# Recognition of a cyclophilin-like domain by a nanobody

The target is a cyclophilin TM1367-like domain-containing protein from Chloroflexota, possibly shown as a single domain: MNQHKIKIKIGKIEIQGNMNGCETSIKLLDLLPIIAKVNTWGHEIYFPVGLGKEVEPNSSDIVESGSLAYWPPGDAFCIFYGKTPASTSTEIRAASPVTLLGNVLGDETVFKDVSSGEEITLERSS

The starting binder is a nanobody: QVQLQESGGGLVQAGGSLRLSCAASGTTDSNNWYGWYRQAPGKEREFVATIADDGRIRYADSVKGRFTISRDNAKNTVYLQMNSLKPEDTAVYYCAVEPGEDRGDFYWGQGTQVTVSS

Numbering is sequential along each chain, rather than by an antibody scheme. All structures and binding changes here come from a computational model, not from measurement.

## The site

The target presents strand residues T40, W41, Y46 and W71, flanked by loops that carry G42, H43, P85, A95 and S116. Initially, the binder's F47 and R58 pack against target W41 and A95, while binder T50 hydrogen-bonds to W41. Binder R56 bonds to target N39 and Y46, and binder R103 reaches target Y81 and the backbone of K112 and V114.

Every substitution is in the binder. Each mutant is made from, and compared with, the incumbent, the best design so far.

## R58H/G100L

R58H/G100L is predicted to improve binding and becomes the incumbent. In CDR2, histidine gives up arginine's salt bridge to target E44, but still packs against target W41, Y46, W71 and A95 and adds a hydrogen bond to W41. A compact polar ring plausibly suits this aromatic patch. Position 100 in CDR3 makes no stable contact before or after, though its contribution cannot be excluded.

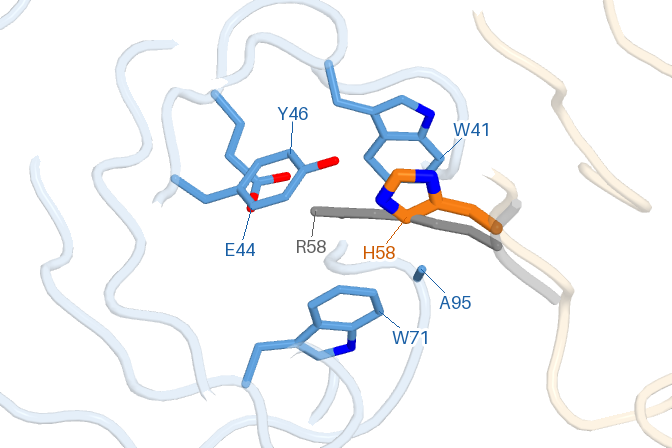
R58H beside target W41, E44, Y46, W71 and A95, with the old side chain gray, the new one orange and the target blue. These views use one predicted model apiece and draw its polar contacts as dashes; a bond that most other predictions lack is treated as absent in the text.

## N32R/R56S/R103L

The predicted effect of N32R/R56S/R103L is negative. R32 in CDR1 gains a hydrogen bond to the target's G42 backbone, but S56 only grazes target Y46, to which arginine was bonded. L103 loses the bonds to target H43, Y81, K112 and V114. These losses probably outweigh the gain.

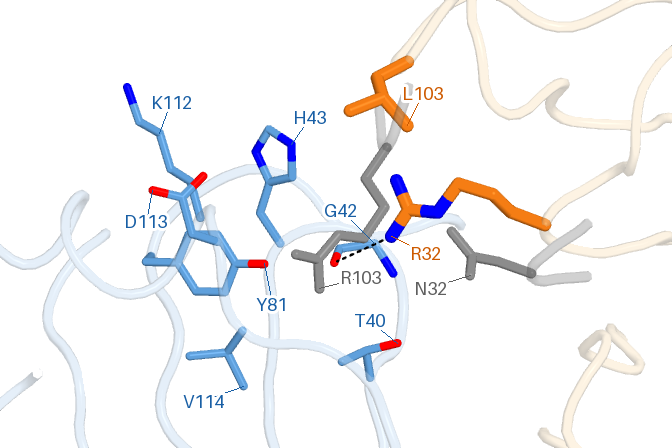
R103L and N32R with target T40, G42, H43, Y81 and K112 to V114.

## N32K/D54S/E98D

N32K/D54S/E98D underperforms in silico. Positions 32 and 98 lose their light contacts with target T40 and G42, respectively, and position 54 stays unengaged. The unchanged binder R103 also loses bonds to target Y81 and V114, suggesting an indirect disturbance of CDR3.

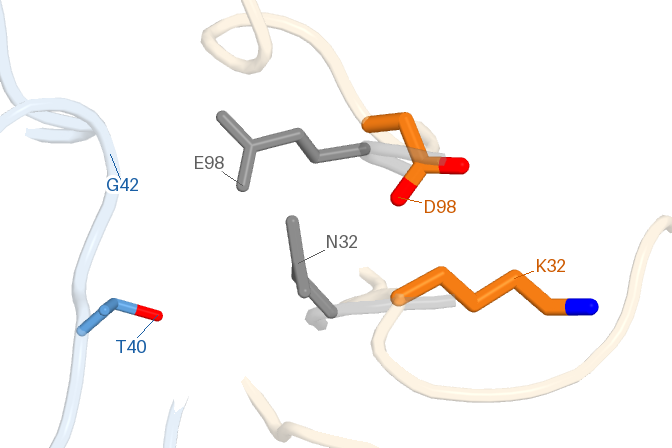
N32K and E98D near target T40 and G42.

## T50S/R56Y/E98D/G104D

T50S/R56Y/E98D/G104D brings a large predicted loss, and no reliable complex emerges. Serine keeps the hydroxyl with which T50 bonds to target W41 but lacks its methyl group, while tyrosine replaces R56's flexible polar chain with a ring. Positions 98 and 104 previously only brushed the target's G42–H43 loop. No single cause can be identified.

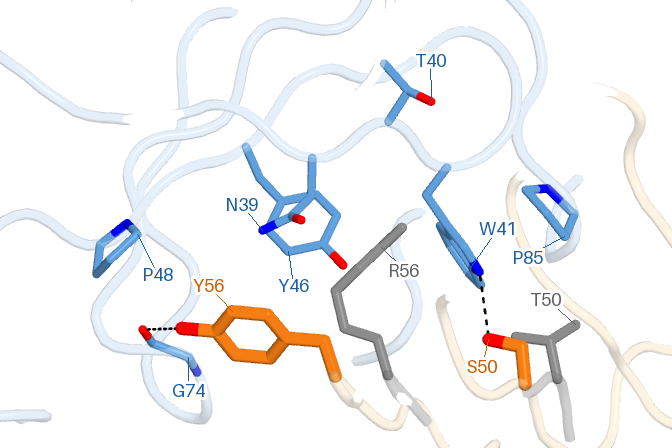
R56Y and T50S among target N39, T40, W41, Y46, P48, G74 and P85.

## H58Y/E98L

H58Y/E98L is predicted to bind far more weakly, and its placement is uncertain. Tyrosine may be too large for histidine's space among target W41, Y46 and W71. However, leucine also removes a carboxylate near target G42, so either change could be responsible.

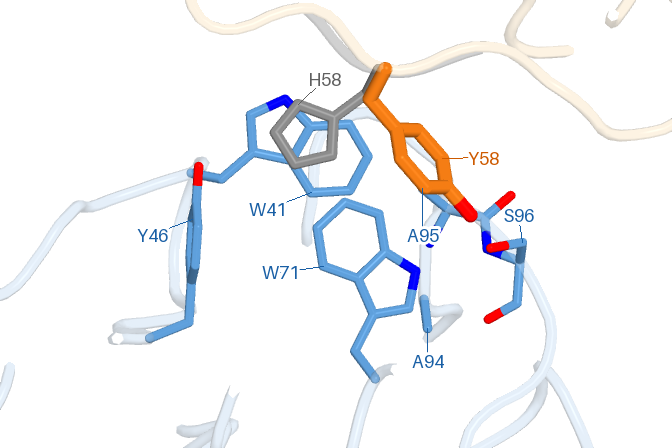
H58Y laid onto the incumbent's pose, with target W41, Y46, W71 and A94 to S96.

## R56W/R103Y

For R56W/R103Y the predicted effect is strongly negative, with no dependable binding geometry. Both arginines donated hydrogen bonds to the target backbone, R56 at T40 and R103 at K112 and V114. Bulky rings probably cannot reproduce that reach or fit the same spaces.

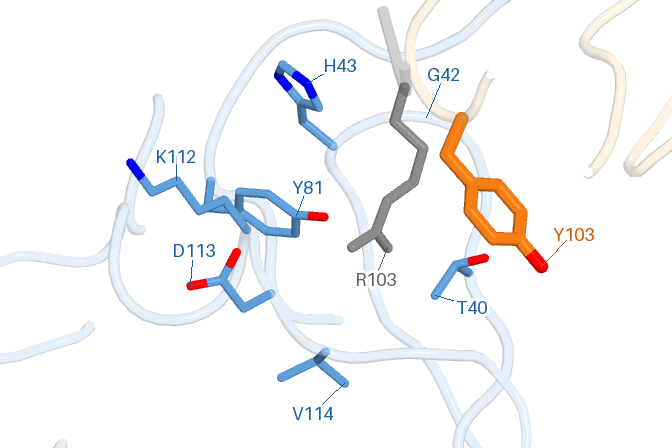
R103Y laid onto the incumbent's pose, with target T40, G42, H43, Y81 and K112 to V114.

## W33F/R56L/R103P

W33F/R56L/R103P outperforms the incumbent in silico and replaces it. F33 in CDR1 keeps tryptophan's contact with target P85 and also packs against W41. L56 trades hydrogen bonds for nonpolar contact with target Y46. P103 abandons arginine's side-chain bonds, but rests on target T40 and keeps the backbone bond to H43.

Binder N32 now bonds to the target's T40 backbone and S116, although binder Y37 and H58 lose hydrogen bonds. The arginines are thus replaceable in this combination, perhaps because smaller side chains let the surfaces settle together.

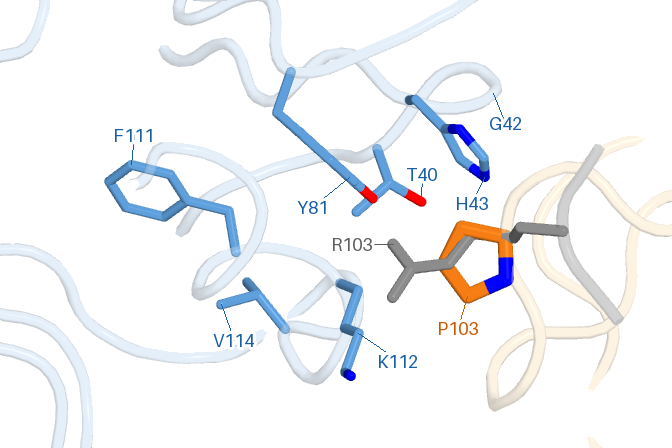
R103P with target T40, G42, H43, Y81, F111, K112 and V114.

## Y59R/F106L

A predicted gain makes Y59R/F106L the incumbent. Position 59 in CDR2 only grazes target A95 with either side chain, and position 106 in CDR3 loses a marginal contact with target P85. The contacts do not explain the improvement.

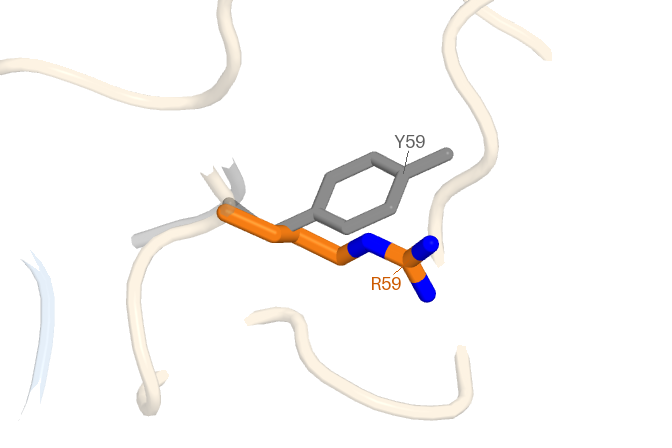
Y59R, with no target residue close enough to be drawn.

## D54F/H58F/R59Y/D105N

D54F/H58F/R59Y/D105N is predicted to impair binding severely. F58 keeps contact with target W41, W71 and A95 but loses Y46. F54 and Y59 touch the target only lightly, and N105 has no stable partner. Binder N32 also loses its bonds to target T40 and S116, so the changes may have shifted the wider interface.

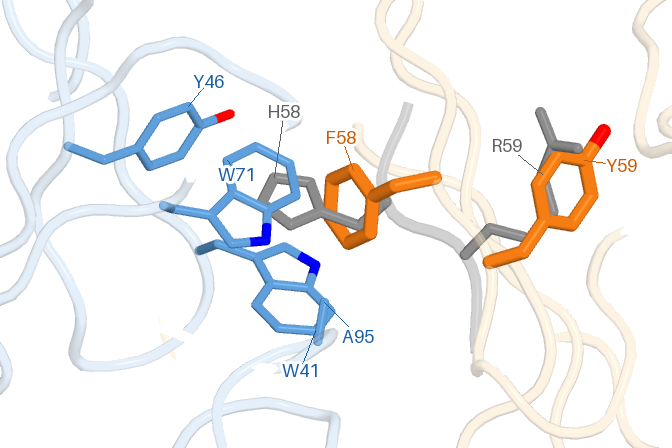
H58F and R59Y with target W41, Y46, W71 and A95.

## L56K/H58Y/P103N

A large predicted loss follows L56K/H58Y/P103N, which cannot be placed reliably on the target. Lysine puts a charge where leucine lay against target Y46, tyrosine enlarges the ring at 58, and asparagine removes proline's constraint beside target T40 and H43. Any of these could contribute.

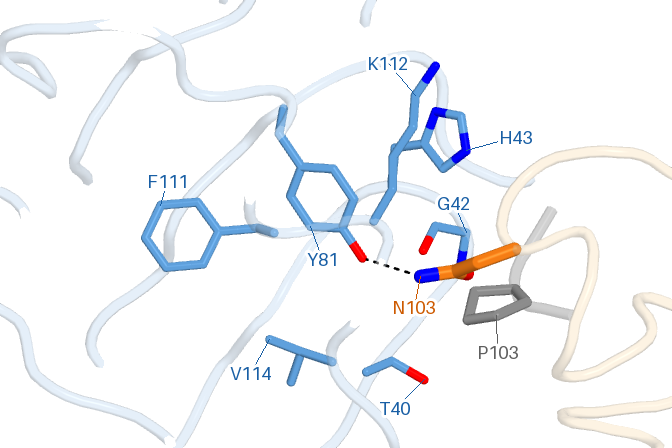
P103N with target T40, G42, H43, Y81, F111, K112 and V114.

## N32H/L100F

N32H/L100F is predicted to bind more weakly. H32 still bonds to target S116, but merely packs against T40, where asparagine bonded to both backbone and side chain. F100 loses the contact that leucine has by now formed with S116. Binder E98 and P103 also let go of the target's T40–H43 stretch, suggesting that the larger rings displace CDR3.

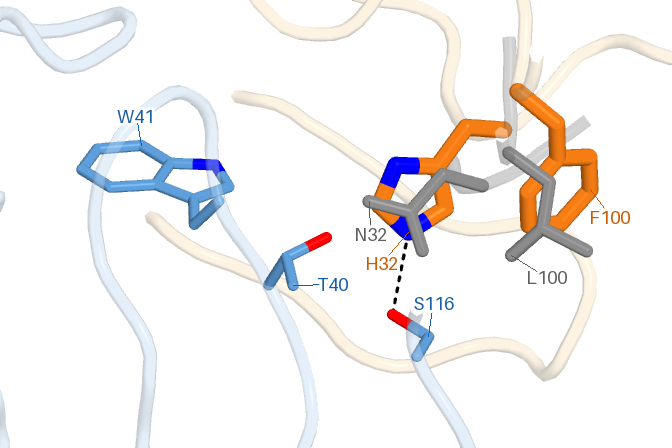
N32H and L100F near target T40, W41 and S116.

## H58Q/E101Q

The H58Q/E101Q mutant underperforms in silico. Q58 retains contact with target W41, W71 and A95 but, like phenylalanine, loses Y46. Position 101 in CDR3 skims target S115 with or without its charge. A poorer fit at 58 is the likelier explanation, though it is not isolated.

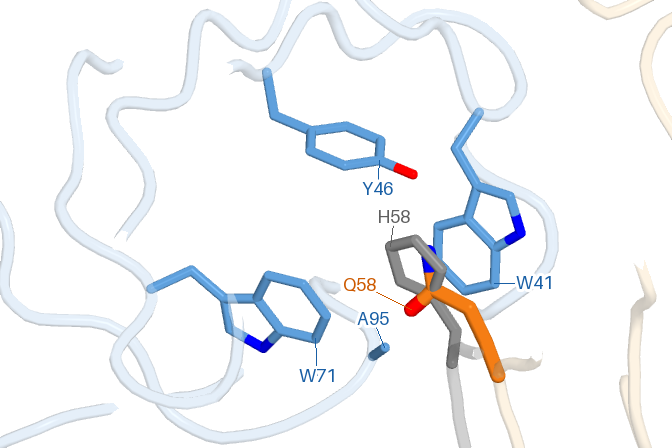
H58Q with target W41, Y46, W71 and A95.

## T50V/P103M

T50V/P103M is predicted to impair binding greatly, leaving no trustworthy complex. Valine resembles threonine in shape but has no hydroxyl to bond with target W41. Methionine replaces a rigid ring with a flexible chain, possibly unsettling the backbone bond to target H43.

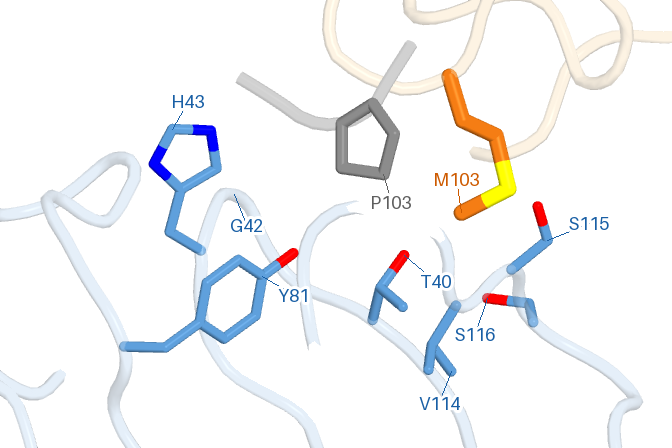
P103M laid onto the incumbent's pose, with target T40, G42, H43, Y81 and V114 to S116.

## N31I/A52M/I57P/P99L

N31I/A52M/I57P/P99L is predicted to bind more tightly and becomes the incumbent. M52 in CDR2 lightly touches target T40, W41 and Y46, where alanine made no stable contact. Position 57 still grazes target W71, while 31 and 99 remain unengaged. Binder Y37 regains its bond to the target's P85 backbone, but contacts with target S116 and P103's packing on target T40 disappear. Methionine may fill spare space, although the contacts explain the gain only partly.

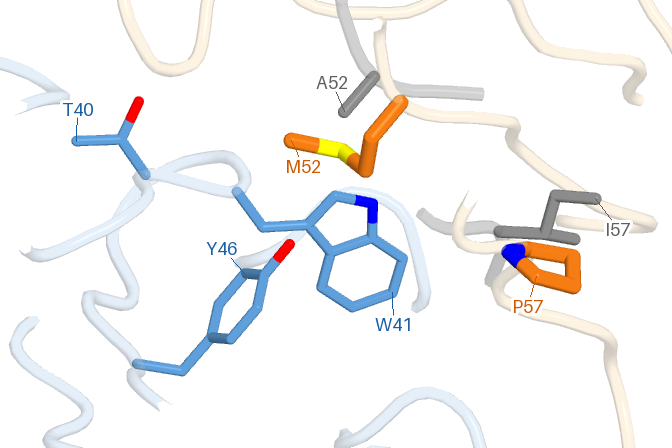
A52M and I57P with target T40, W41 and Y46.

## N32Y/P57N/P103W/G104A

N32Y/P57N/P103W/G104A gives a large predicted loss and no convincing orientation. Tyrosine removes the amide that bonded to target T40, and tryptophan and alanine add bulk beside the target's G42–H43 loop. Crowding is plausible, though replacing proline at 57, near target W71, may also alter CDR2.

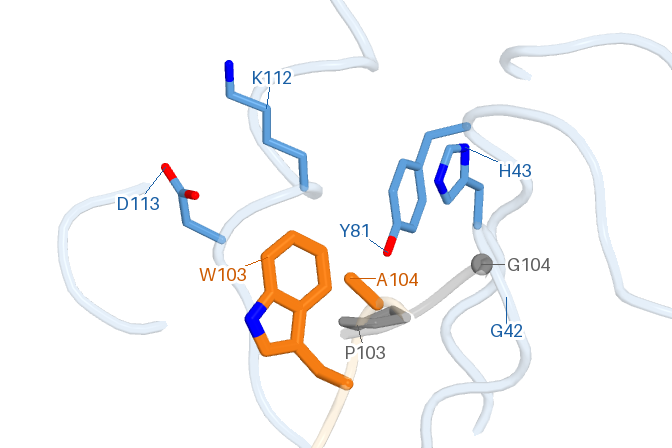
P103W and G104A with target G42, H43, Y81, K112 and D113.

## The resulting design

The best design combines R58H/G100L, W33F/R56L/R103P, Y59R/F106L and N31I/A52M/I57P/P99L. It far outperforms the starting nanobody in silico, and its interface is modelled with confidence.

Its sequence is: QVQLQESGGGLVQAGGSLRLSCAASGTTDSINFYGWYRQAPGKEREFVATIMDDGLPHRADSVKGRFTISRDNAKNTVYLQMNSLKPEDTAVYYCAVELLEDPGDLYWGQGTQVTVSS

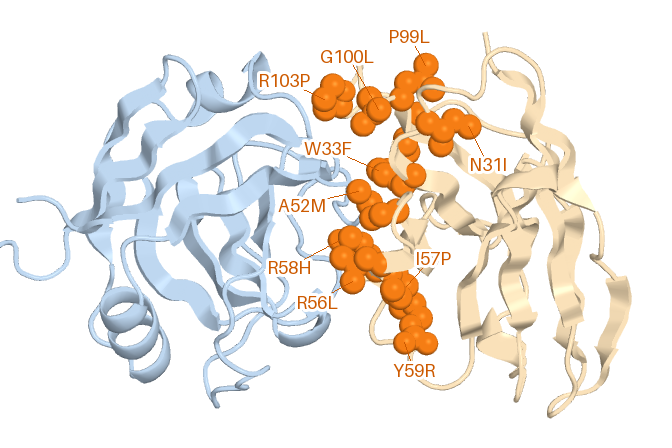
The final complex, with the target pale blue, the binder pale orange and the side chains that differ from the start as orange spheres.

## What this target wants

The predictions favor close coverage of the target's W41, Y46 and W71 patch: histidine at binder position 58, leucine at 56, phenylalanine at 33 and 47, and threonine at 50 to bond with W41.

Along the target's T40–H43 stretch, they favor precise hydrogen bonding from binder N32, E98 and the backbone of a compact P103. Framework Y37 and E44 bond to target P85 and S89, although neither was varied.

The predictions disfavor bulky aromatics at binder positions 32, 56 and 103, and every tested replacement of N32, T50 or H58. Because substitutions always came in groups, these preferences are inferences from combinations, not the effects of single residues.